Mutating a minibinder against a halobacterial universal stress family protein

The binder covers an exposed β-strand near the target's C-terminus, a neighboring helix with hydrophobic side chains, a nearby loop and part of an acidic helix. The target is a universal stress family protein from Halobacteria, possibly one domain of it. Every structure here is a prediction, and each effect on binding is a computed judgment of the modelled interface, not a measurement.

Target sequence: MDRGVVTIDDTESHRELLCEAAEHAESADAELLLLRFLDEKTYEQEIETLETIGNIENVNYTADEVTEAVTANTRELAEVVLEEFDVDFNVAVSVTSDKRRADRLIETGAAHDCDHAFIVGESRSPTGKALFGDFAQNVILNFGGYVTVTFDKRQ

Starting binder: VRELDDYVAYFFENKDGRGLLIYRNPGAPHFRVIYATRSRNHYTFAPVPEPLSEDEVVALVREFQ

Predicted structure:
Amino acid sequence: MDRGVVTIDDTESHRELLCEAAEHAESADAELLLLRFLDEKTYEQEIETLETIGNIENVNYTADEVTEAVTANTRELAEVVLEEFDVDFNVAVSVTSDKRRADRLIETGAAHDCDHAFIVGESRSPTGKALFGDFAQNVILNFGGYVTVTFDKRQ
Amino acid sequence: VRELDDYVAYFFENKDGRGLLIYRNPGAPHFRVIYATRSRNHYTFAPVPEPLSEDEVVALVREFQ
């Protein structure tokens, strides 16, 4: 592992995933790219509110401010979780619909030469059919490297 | 090949925490078989190898368990 792409969010499952990724990266002397998804509908709603004010320059500056705030929040989250690890990381934010998250992770991983992806999947009982969920299955089949999936412990 | 013909994706896991994810696009003649290792609540999937014929998949599943 030379560089891992890790999905990151403010949930327990994502914090556990980041710890797992950090263990792999520290052991391999690798670095991490932390990918934070920003919901496209939420992002568009905030921009539409400012467009009601009628200032295109404010829309552009507001868009930058939204992504900069999410980046700063994501970095703070990572620094708390990674306090005990000696791992270099960068943060990327992507405004993406739920249907496109897997594609965006794959594209981002390829653009940054990531050879390992770390994602959270849905928790399901094995029944013979693969029930990892559409996001995880798409990443497993199409990322082109190792894929580590954390599933939800709760149920 | 038995039940593999009917699946888009099928997952085998043995008691040692090793697994196979067997995948075929609907209508495709070949399968992709991805090795997996489980640790607690994590699965790590190896990079997707070259596609396999149905006969090759059957042989792998039998050898796997």
């Amino acid at each position: 592992m030379d560089r891992g792409v890790v999905t990151i969010d403010d949930t327990e499952s994502h914090r556990e995933l980041l710890c797992e990724a950090a263990e792999h990266a520290e052991s391999a002397d690798a670095e991490l790219l932390l990918l934070r998804f920003l919901d496209e509908k939420t992002y568009e709603q905030e921009i539409e509110t400012l467009e009601t004010i009628g200032n295109i320059e404010n829309v552009n500056y507001t868009a930058d401010e939204v992504t900069e705030a999410v980046t700063a929040n994501t970095r703070e989250l990572a620094e708390v979780v990674l306090e005990e690890f000696d791992v270099d990381f960068n943060v990327a934010v992507s405004v993406t619909s739920d249907k496109r998250r897997a594609d965006r992770l794959i594209e981002t991983g390829a653009a940054h030469d990531c050879d390992h992806a770390f994602i959270v999947g849905e928790s399901r009982s094995p029944t013979g059919k693969a029930l990892f969920g559409d996001f995880a299955q798409n990443v497993i089949l199409n990322f082109g490297g190792y894929v580590t999936v954390t599933f939800d412990k709760r149920q | 090949v038995r039940e593999l013909d009917d699946y888009v994706a099928y997952f085998f896991e043995n008691k040692d925490g090793r697994g196979l994810l067997i995948y075929r696009n609907p209508g495709a003649p070949h399968f992709r078989v991805i090795y997996a290792t489980r640790s607690r609540n994590h699965y790590t999937f190896a990079p997707v190898p070259e596609p396999l014929s149905e006969d090759e998949v059957v042989a792998l599943v039998r050898e796997f368990q």

The binder has 65 residues, so any higher number belongs to the target. Its fourth strand, residues 42 to 45, pairs with the target's exposed strand. Each design is made from the best design so far and compared with it.

Design 1. A9F+F45W enlarges two binder residues. Loop residue Ala9 only grazes target residues 128 to 130 and Gln137, while Phe45 sits against Phe132, Ile140 and Val149 and shares a backbone hydrogen bond with Val147. The pair is predicted to destabilize the complex severely and is dropped. No reliable binding mode emerges. An indole may be too large for the hydrophobic pocket around Phe45, though A9F could also be responsible.

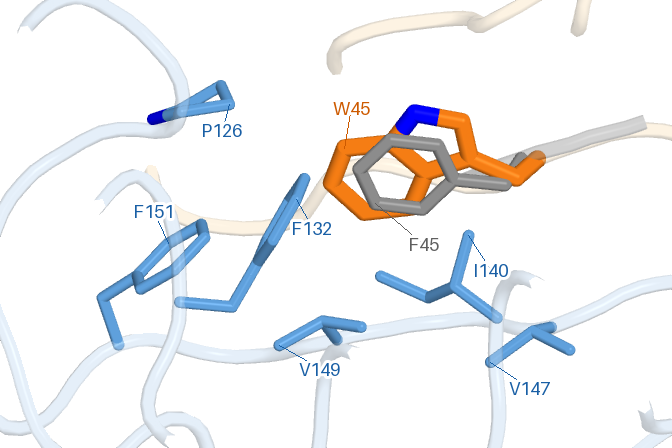
F45W beside target Phe132, Ile140 and Val149, with the old side chain gray, the new one orange and target residues blue. Here and below, any dashes link polar atoms that lie close in one sampled model; the text goes by what most predictions agree on, which may be fewer bonds.

Design 2. Y23D+R38E+F45V+P47F alters Phe45 along with binder Tyr23, which rests on Leu141 from the second strand, Arg38, which brushes Phe151 from the third, and Pro47, which lies over Gly145 and Tyr146. This is a far poorer predicted binder and is discarded. The model cannot place it with confidence. Removing the rings at 23 and 45 plausibly uncovers hydrophobic target surface, but no single cause can be separated.

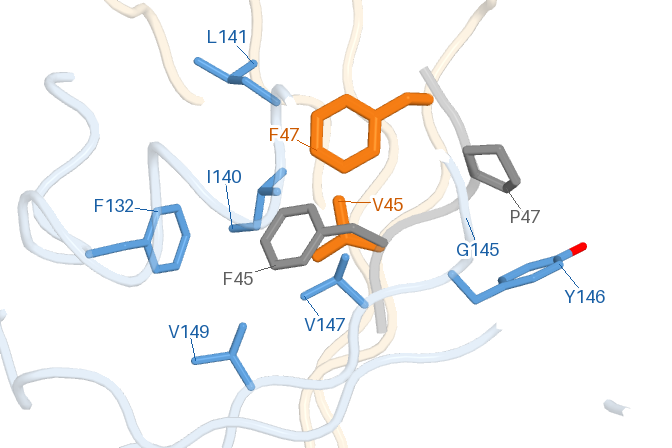
F45V and P47F laid onto the earlier design's pose, near target Phe132, Ile140, Gly145 and Tyr146.

Design 3. Y23R+R38K replaces the binder's ring on Leu141 and the arginine at the edge of Phe151. The mutations are predicted to diminish binding and are not kept. Arg23 still reaches Leu141, Lys38 makes no lasting contact, and binder Leu21 settles against Ile140. A flexible, charged chain probably covers a leucine less well than an aromatic ring, although R38K may contribute.

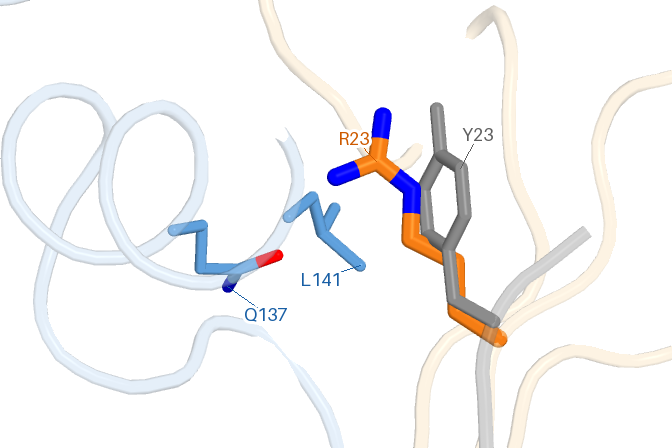
Y23R near target Gln137 and Leu141.

Design 4. In L21F+R40L+N41K+F45Y, binder Leu21 starts in light contact with Phe132 and Ile140, and Arg40 with target Glu20 and Phe151. Loop residue Asn41 hydrogen-bonds to the Phe151 backbone through both main chain and side chain and lies against Lys153, while Phe45 occupies its pocket. The set is predicted to be very harmful and is dropped. With no dependable complex to inspect, possible causes include a hydroxyl buried at 45, crowding at 21, and repulsion between Lys41 and Lys153.

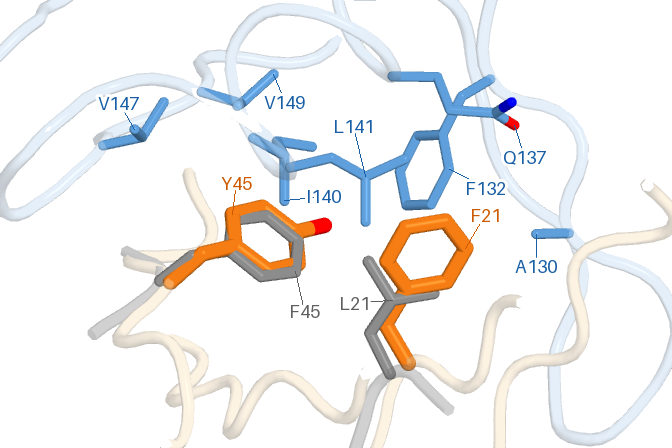
F45Y and L21F among target Phe132, Ile140, Leu141 and Val149.

Design 5. P47R+V48I changes the loop after the binder's fourth strand, where Pro47 covers Gly145 and Tyr146 and Val48 meets Leu141. The result is a poorer predicted binder, so the starting design stays. Arg47 only skims Leu141, Phe143 and Gly144, and Ile48 loses its hold on the target. Binder Tyr7 and Ile34 gain hydrophobic contacts on the helix, apparently without making up for it. The compact, rigid proline may help seat this loop.

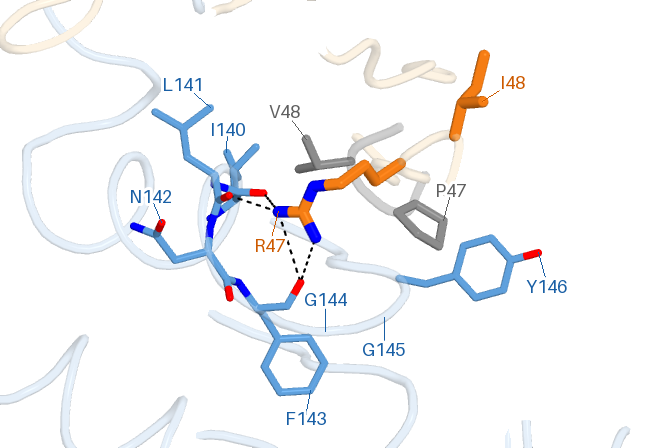
P47R and V48I along target residues Ile140 to Tyr146.

Design 6. R2F+Y43W mutates binder Arg2, which has no regular target partner, and Tyr43, which touches Phe132 and Phe151 and pairs its backbone with Val149. The mutations are predicted to stabilize the complex, and this becomes the best design so far. Trp43 keeps the backbone bond and the Phe151 contact, while binder Leu21 now meets Phe132 in its place. The broader ring may suit this aromatic patch. Phe2 stays off the target, making Y43W the likelier cause, though it is not tested alone.

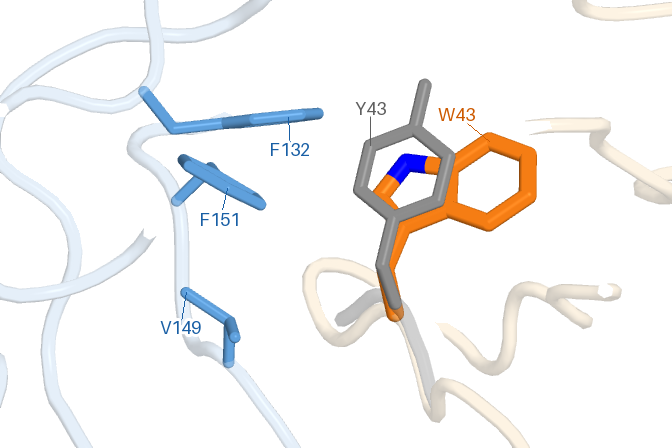
Y43W with target Phe132, Val149 and Phe151.

Design 7. F11M+R40H acts on two flanking sites. In the current model, first-strand Phe11 contacts Phe132 and shares a backbone hydrogen bond with Gly128, and binder Arg40 forms salt bridges with target Glu20 and Glu23. The pair is predicted to be harmless but no help, and is left behind. Met11 keeps the backbone bond and shifts to Pro126 and Thr127, and Trp43 also reaches Pro126. His40 forms no salt bridge, and Asn41 loses Lys153 and a hydrogen bond to target Glu16. The new packing may offset these losses, or exposed charge pairs may be worth little.

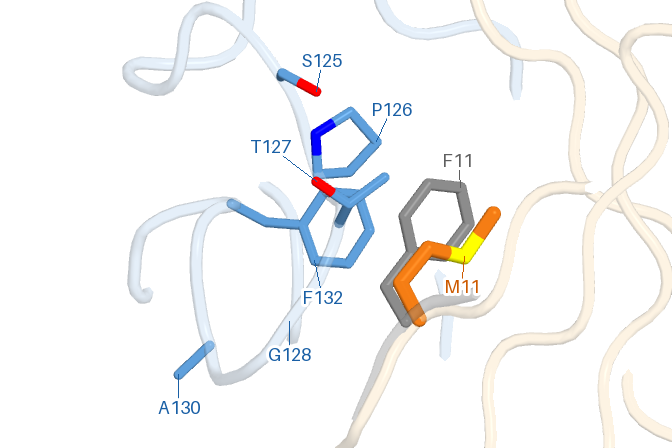
F11M beside target Pro126, Thr127, Gly128 and Phe132.

Design 8. Y10D+F12L+P29V+H42S spans much of the binder. Tyr10 lies against Gly128 and Lys129, Phe12 brushes Thr127, and Pro29 is off the interface. His42, in the pairing strand, touches target Glu20 and Thr150 and hydrogen-bonds to the latter. Together the mutations are predicted to boost binding, and all are carried forward in the new best design so far. Ser42 hydrogen-bonds to Glu20 and still meets Thr150, so a small hydroxyl may fit this polar spot better. The other new residues make no persistent contact, and the backbone bonds from binder residues 9 and 11 to the target loop disappear, as does the bond from Asn41 to target Glu16. No one mutation can be credited.

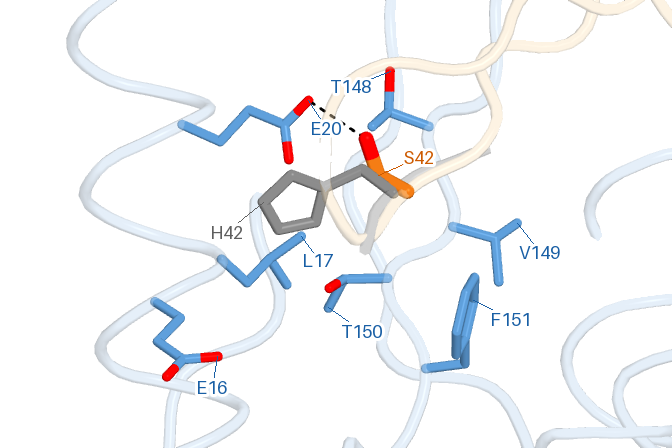
H42S near target Glu20, Thr148 and Thr150.

Design 9. L21N+R38M+R40E+W43E replaces binder Leu21, lightly against Ile140, Arg38 and Arg40, both now free of the target, and Trp43, on Phe151. A large loss of binding is predicted, and the set is rejected. The model finds no convincing arrangement of the two chains. Glutamate at 43 would put a charge on an aromatic patch, and Glu40 could be repelled by the acidic helix.

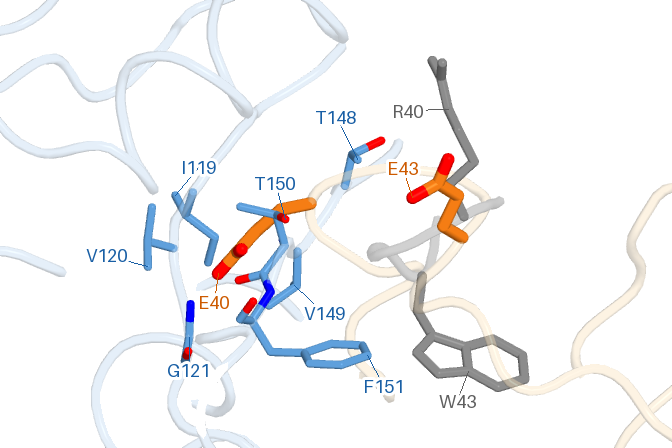
W43E and R40E laid onto the earlier design's pose, near target Val149, Thr150 and Phe151.

Design 10. D10N+R40G removes the charges of binder Asp10 and Arg40, neither of which holds the target. Predicted binding is essentially unchanged, and the best design so far stands. Asn10 grazes Leu131, Gly40 stays clear, and Ser42 trades packing against Thr150 for a hydrogen bond to it. Neither charge seems necessary.

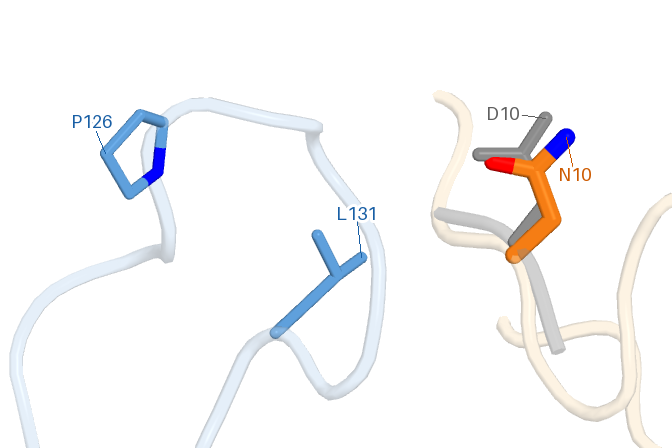
D10N near target Pro126 and Leu131.

Design 11. V8E+D10Y+F31W+R40G changes binder Val8 and Arg40 in loops and Asp10 and Phe31 in strands, all without a consistent target contact. The combination is predicted to be harmful and is set aside. The new residues also stay off the target. Asn41 loses Lys153, Tyr7 gains Leu141, and Ser42 again switches to a hydrogen bond with Thr150. These small shifts do not clearly explain the result.

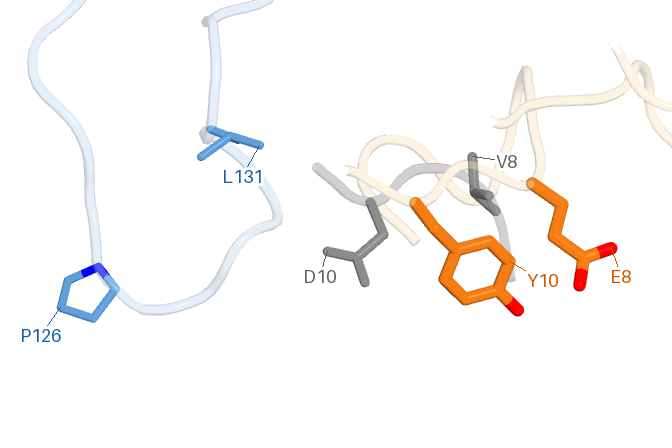
D10Y and V8E, with target Pro126 and Leu131.

Design 12. D10Y+I34T restores the binder's original tyrosine in place of the unengaged Asp10 and mutates third-strand Ile34, which just reaches Leu141. It is neither a better nor a poorer predicted binder, and is not adopted. Tyr10 returns to Gly128 and Lys129, binder residues 9, 11 and 13 hydrogen-bond to that loop, and Thr34 brushes Ile140. Extra contacts with the loop seem to add little, unless I34T cancels a gain.

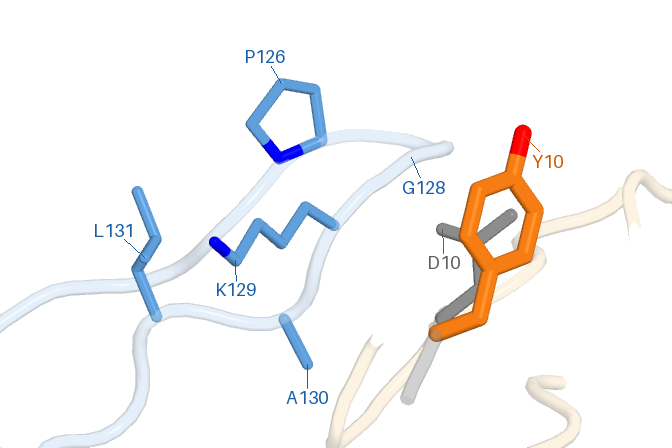
D10Y beside target Gly128, Lys129 and Ala130.

Design 13. R38K+N41L+F45L+V48I alters the binder's free Arg38, Asn41 at the Phe151 backbone, Phe45 in its pocket and Val48 on Leu141. These mutations are predicted to destabilize the complex greatly and are dropped. Leu41 loses the hydrogen bonds to Phe151, Leu45 keeps Ile140, Val149 and the Val147 bond but misses Phe132, and Ile48 again leaves Leu141. Binder Ser39 gains a hydrogen bond to target Glu20, and Ala46 meets Tyr146. Loosening both ends of the paired strand probably outweighs those additions.

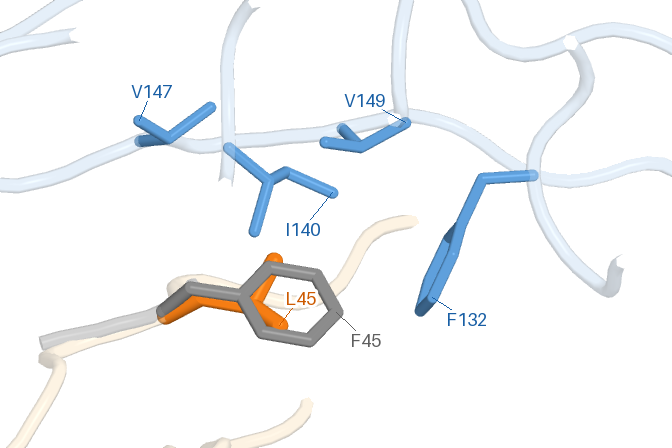
F45L among target Phe132, Ile140, Val147 and Val149.

Design 14. A9D+N41I+W43M+T44S changes the binder's now unengaged Ala9, Asn41 and Trp43 at Phe151, and Thr44, which hydrogen-bonds to Thr148. Binding is predicted to diminish, so none is retained. Met43 and Ser44 preserve their predecessors' contacts, and Asp9 hydrogen-bonds to Gln137. Ile41 leans on target Glu16, having lost Phe151 and Lys153. The missing asparagine bonds are the most visible cause, though the smaller side chains at 43 and 44 may also matter.

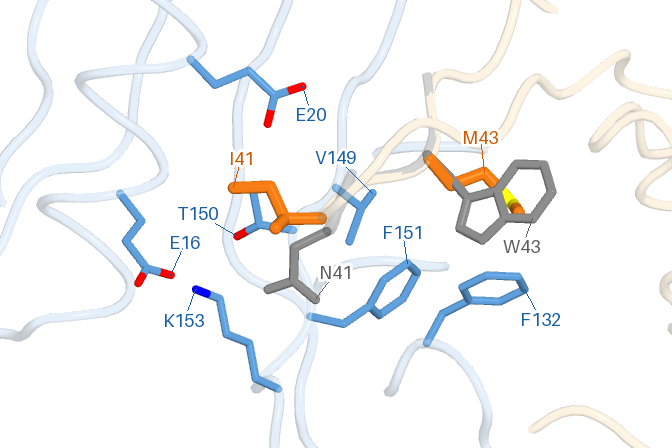
N41I and W43M near target Glu16, Val149, Phe151 and Lys153.

Design 15. A9L+R32Q replaces binder Ala9, clear of the target, and third-strand Arg32, at the fringe of Leu141. The pair is predicted to be neutral and is not carried forward. Leu9 only brushes Gln137, and Gln32 keeps a faint Leu141 contact. Both positions appear too peripheral for these changes to matter.

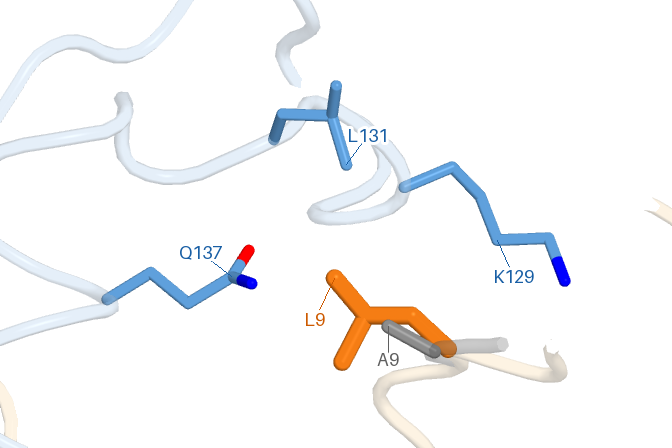
A9L near target Lys129, Leu131 and Gln137.

Design 16. A9L+D10Y+R40G+P47S combines mutations at three binder positions lacking firm contacts with replacement of the proline over Gly145 and Tyr146. This is a poorer predicted binder and is discarded. Ser47 keeps the proline's partners, Leu9 meets Gln137, Thr44 gains Tyr146, and Ser42 hydrogen-bonds to Thr150, but Val48 comes off Leu141. The first three mutations each appeared in a neutral design, which suggests a loop loosened by P47S. However, D10Y+R40G also occurs in design 11, so that combination remains suspect.

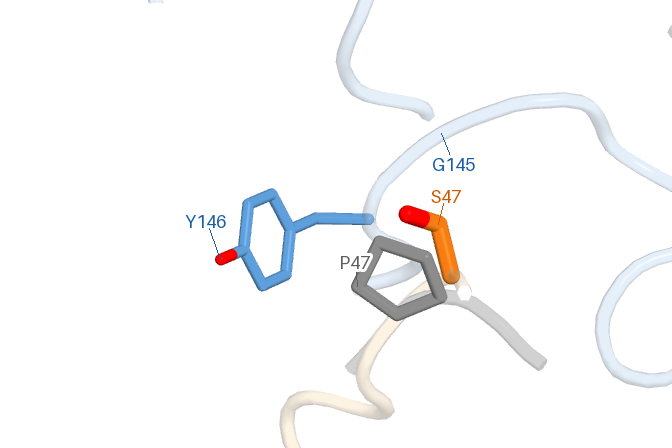
P47S against target Gly145 and Tyr146.

Design 17. F11H+F45Q+A46S+V48L mutates the binder's two phenylalanines that touch Phe132, along with Ala46, which skims Gly145 and Tyr146, and Val48 on Leu141. The set is predicted to be severely harmful and is not kept. No trustworthy complex is obtained. More polar side chains at 11 and 45 would probably leave the hydrophobic patch poorly covered.

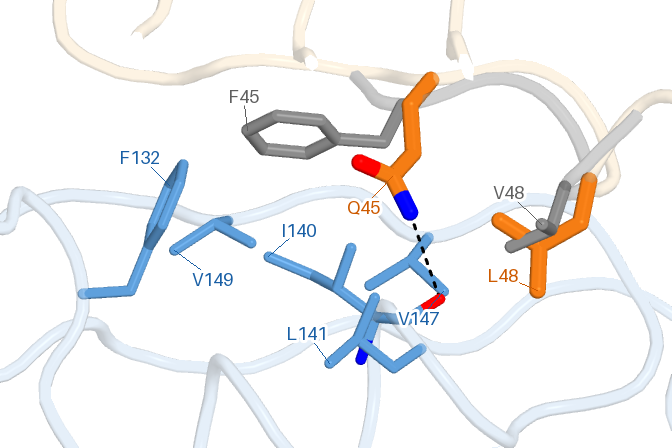
F45Q and V48L near target Phe132, Ile140, Leu141 and Val149.

The best overall is design 8, which carries R2F+Y10D+F12L+P29V+H42S+Y43W. It is a better predicted binder than the start, and its interface is modelled with confidence.

Final binder: VFELDDYVADFLENKDGRGLLIYRNPGAVHFRVIYATRSRNSWTFAPVPEPLSEDEVVALVREFQ

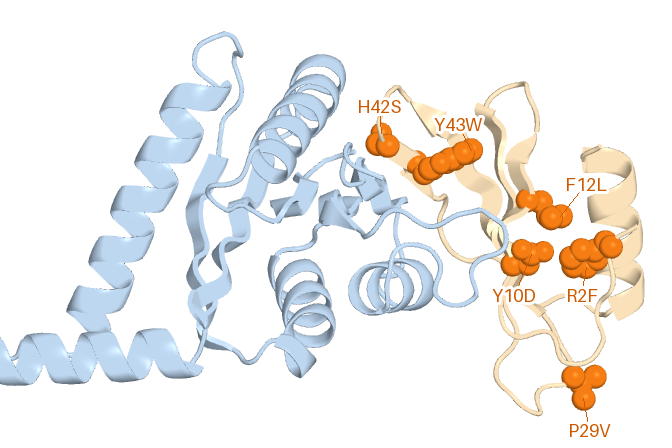
The whole final complex, with the target pale blue, the binder pale orange and side chains that differ from the start as orange spheres.

The predictions favor a binder that extends the target's sheet, with residues 41, 43 and 45 bonding to the backbones of Phe151, Val149 and Val147. They favor phenylalanine at 45, against Phe132, Ile140 and Val149: every design with a larger, smaller or more polar residue there fares far worse, though always alongside other mutations. Position 41 suits asparagine, whose side chain also bonds to Phe151, and position 43 suits a large aromatic, preferably tryptophan. Small hydroxyl residues fit at 42 and 44, facing target Glu20, Thr150 and Thr148.

Around this strand, the predictions favor keeping Pro47 over Gly145 and Tyr146, and Tyr23 and Val48 on Leu141. Phe11 covers Phe132, although methionine appears tolerated. Positions 9, 10, 32, 34 and 40 accept some variation, and added contacts with the target loop around Gly128 bring no evident gain. The changes to avoid are charged or polar groups on the hydrophobic patch, loss of the asparagine at 41, and replacements at 47 or 48 that may unseat the binder's loop.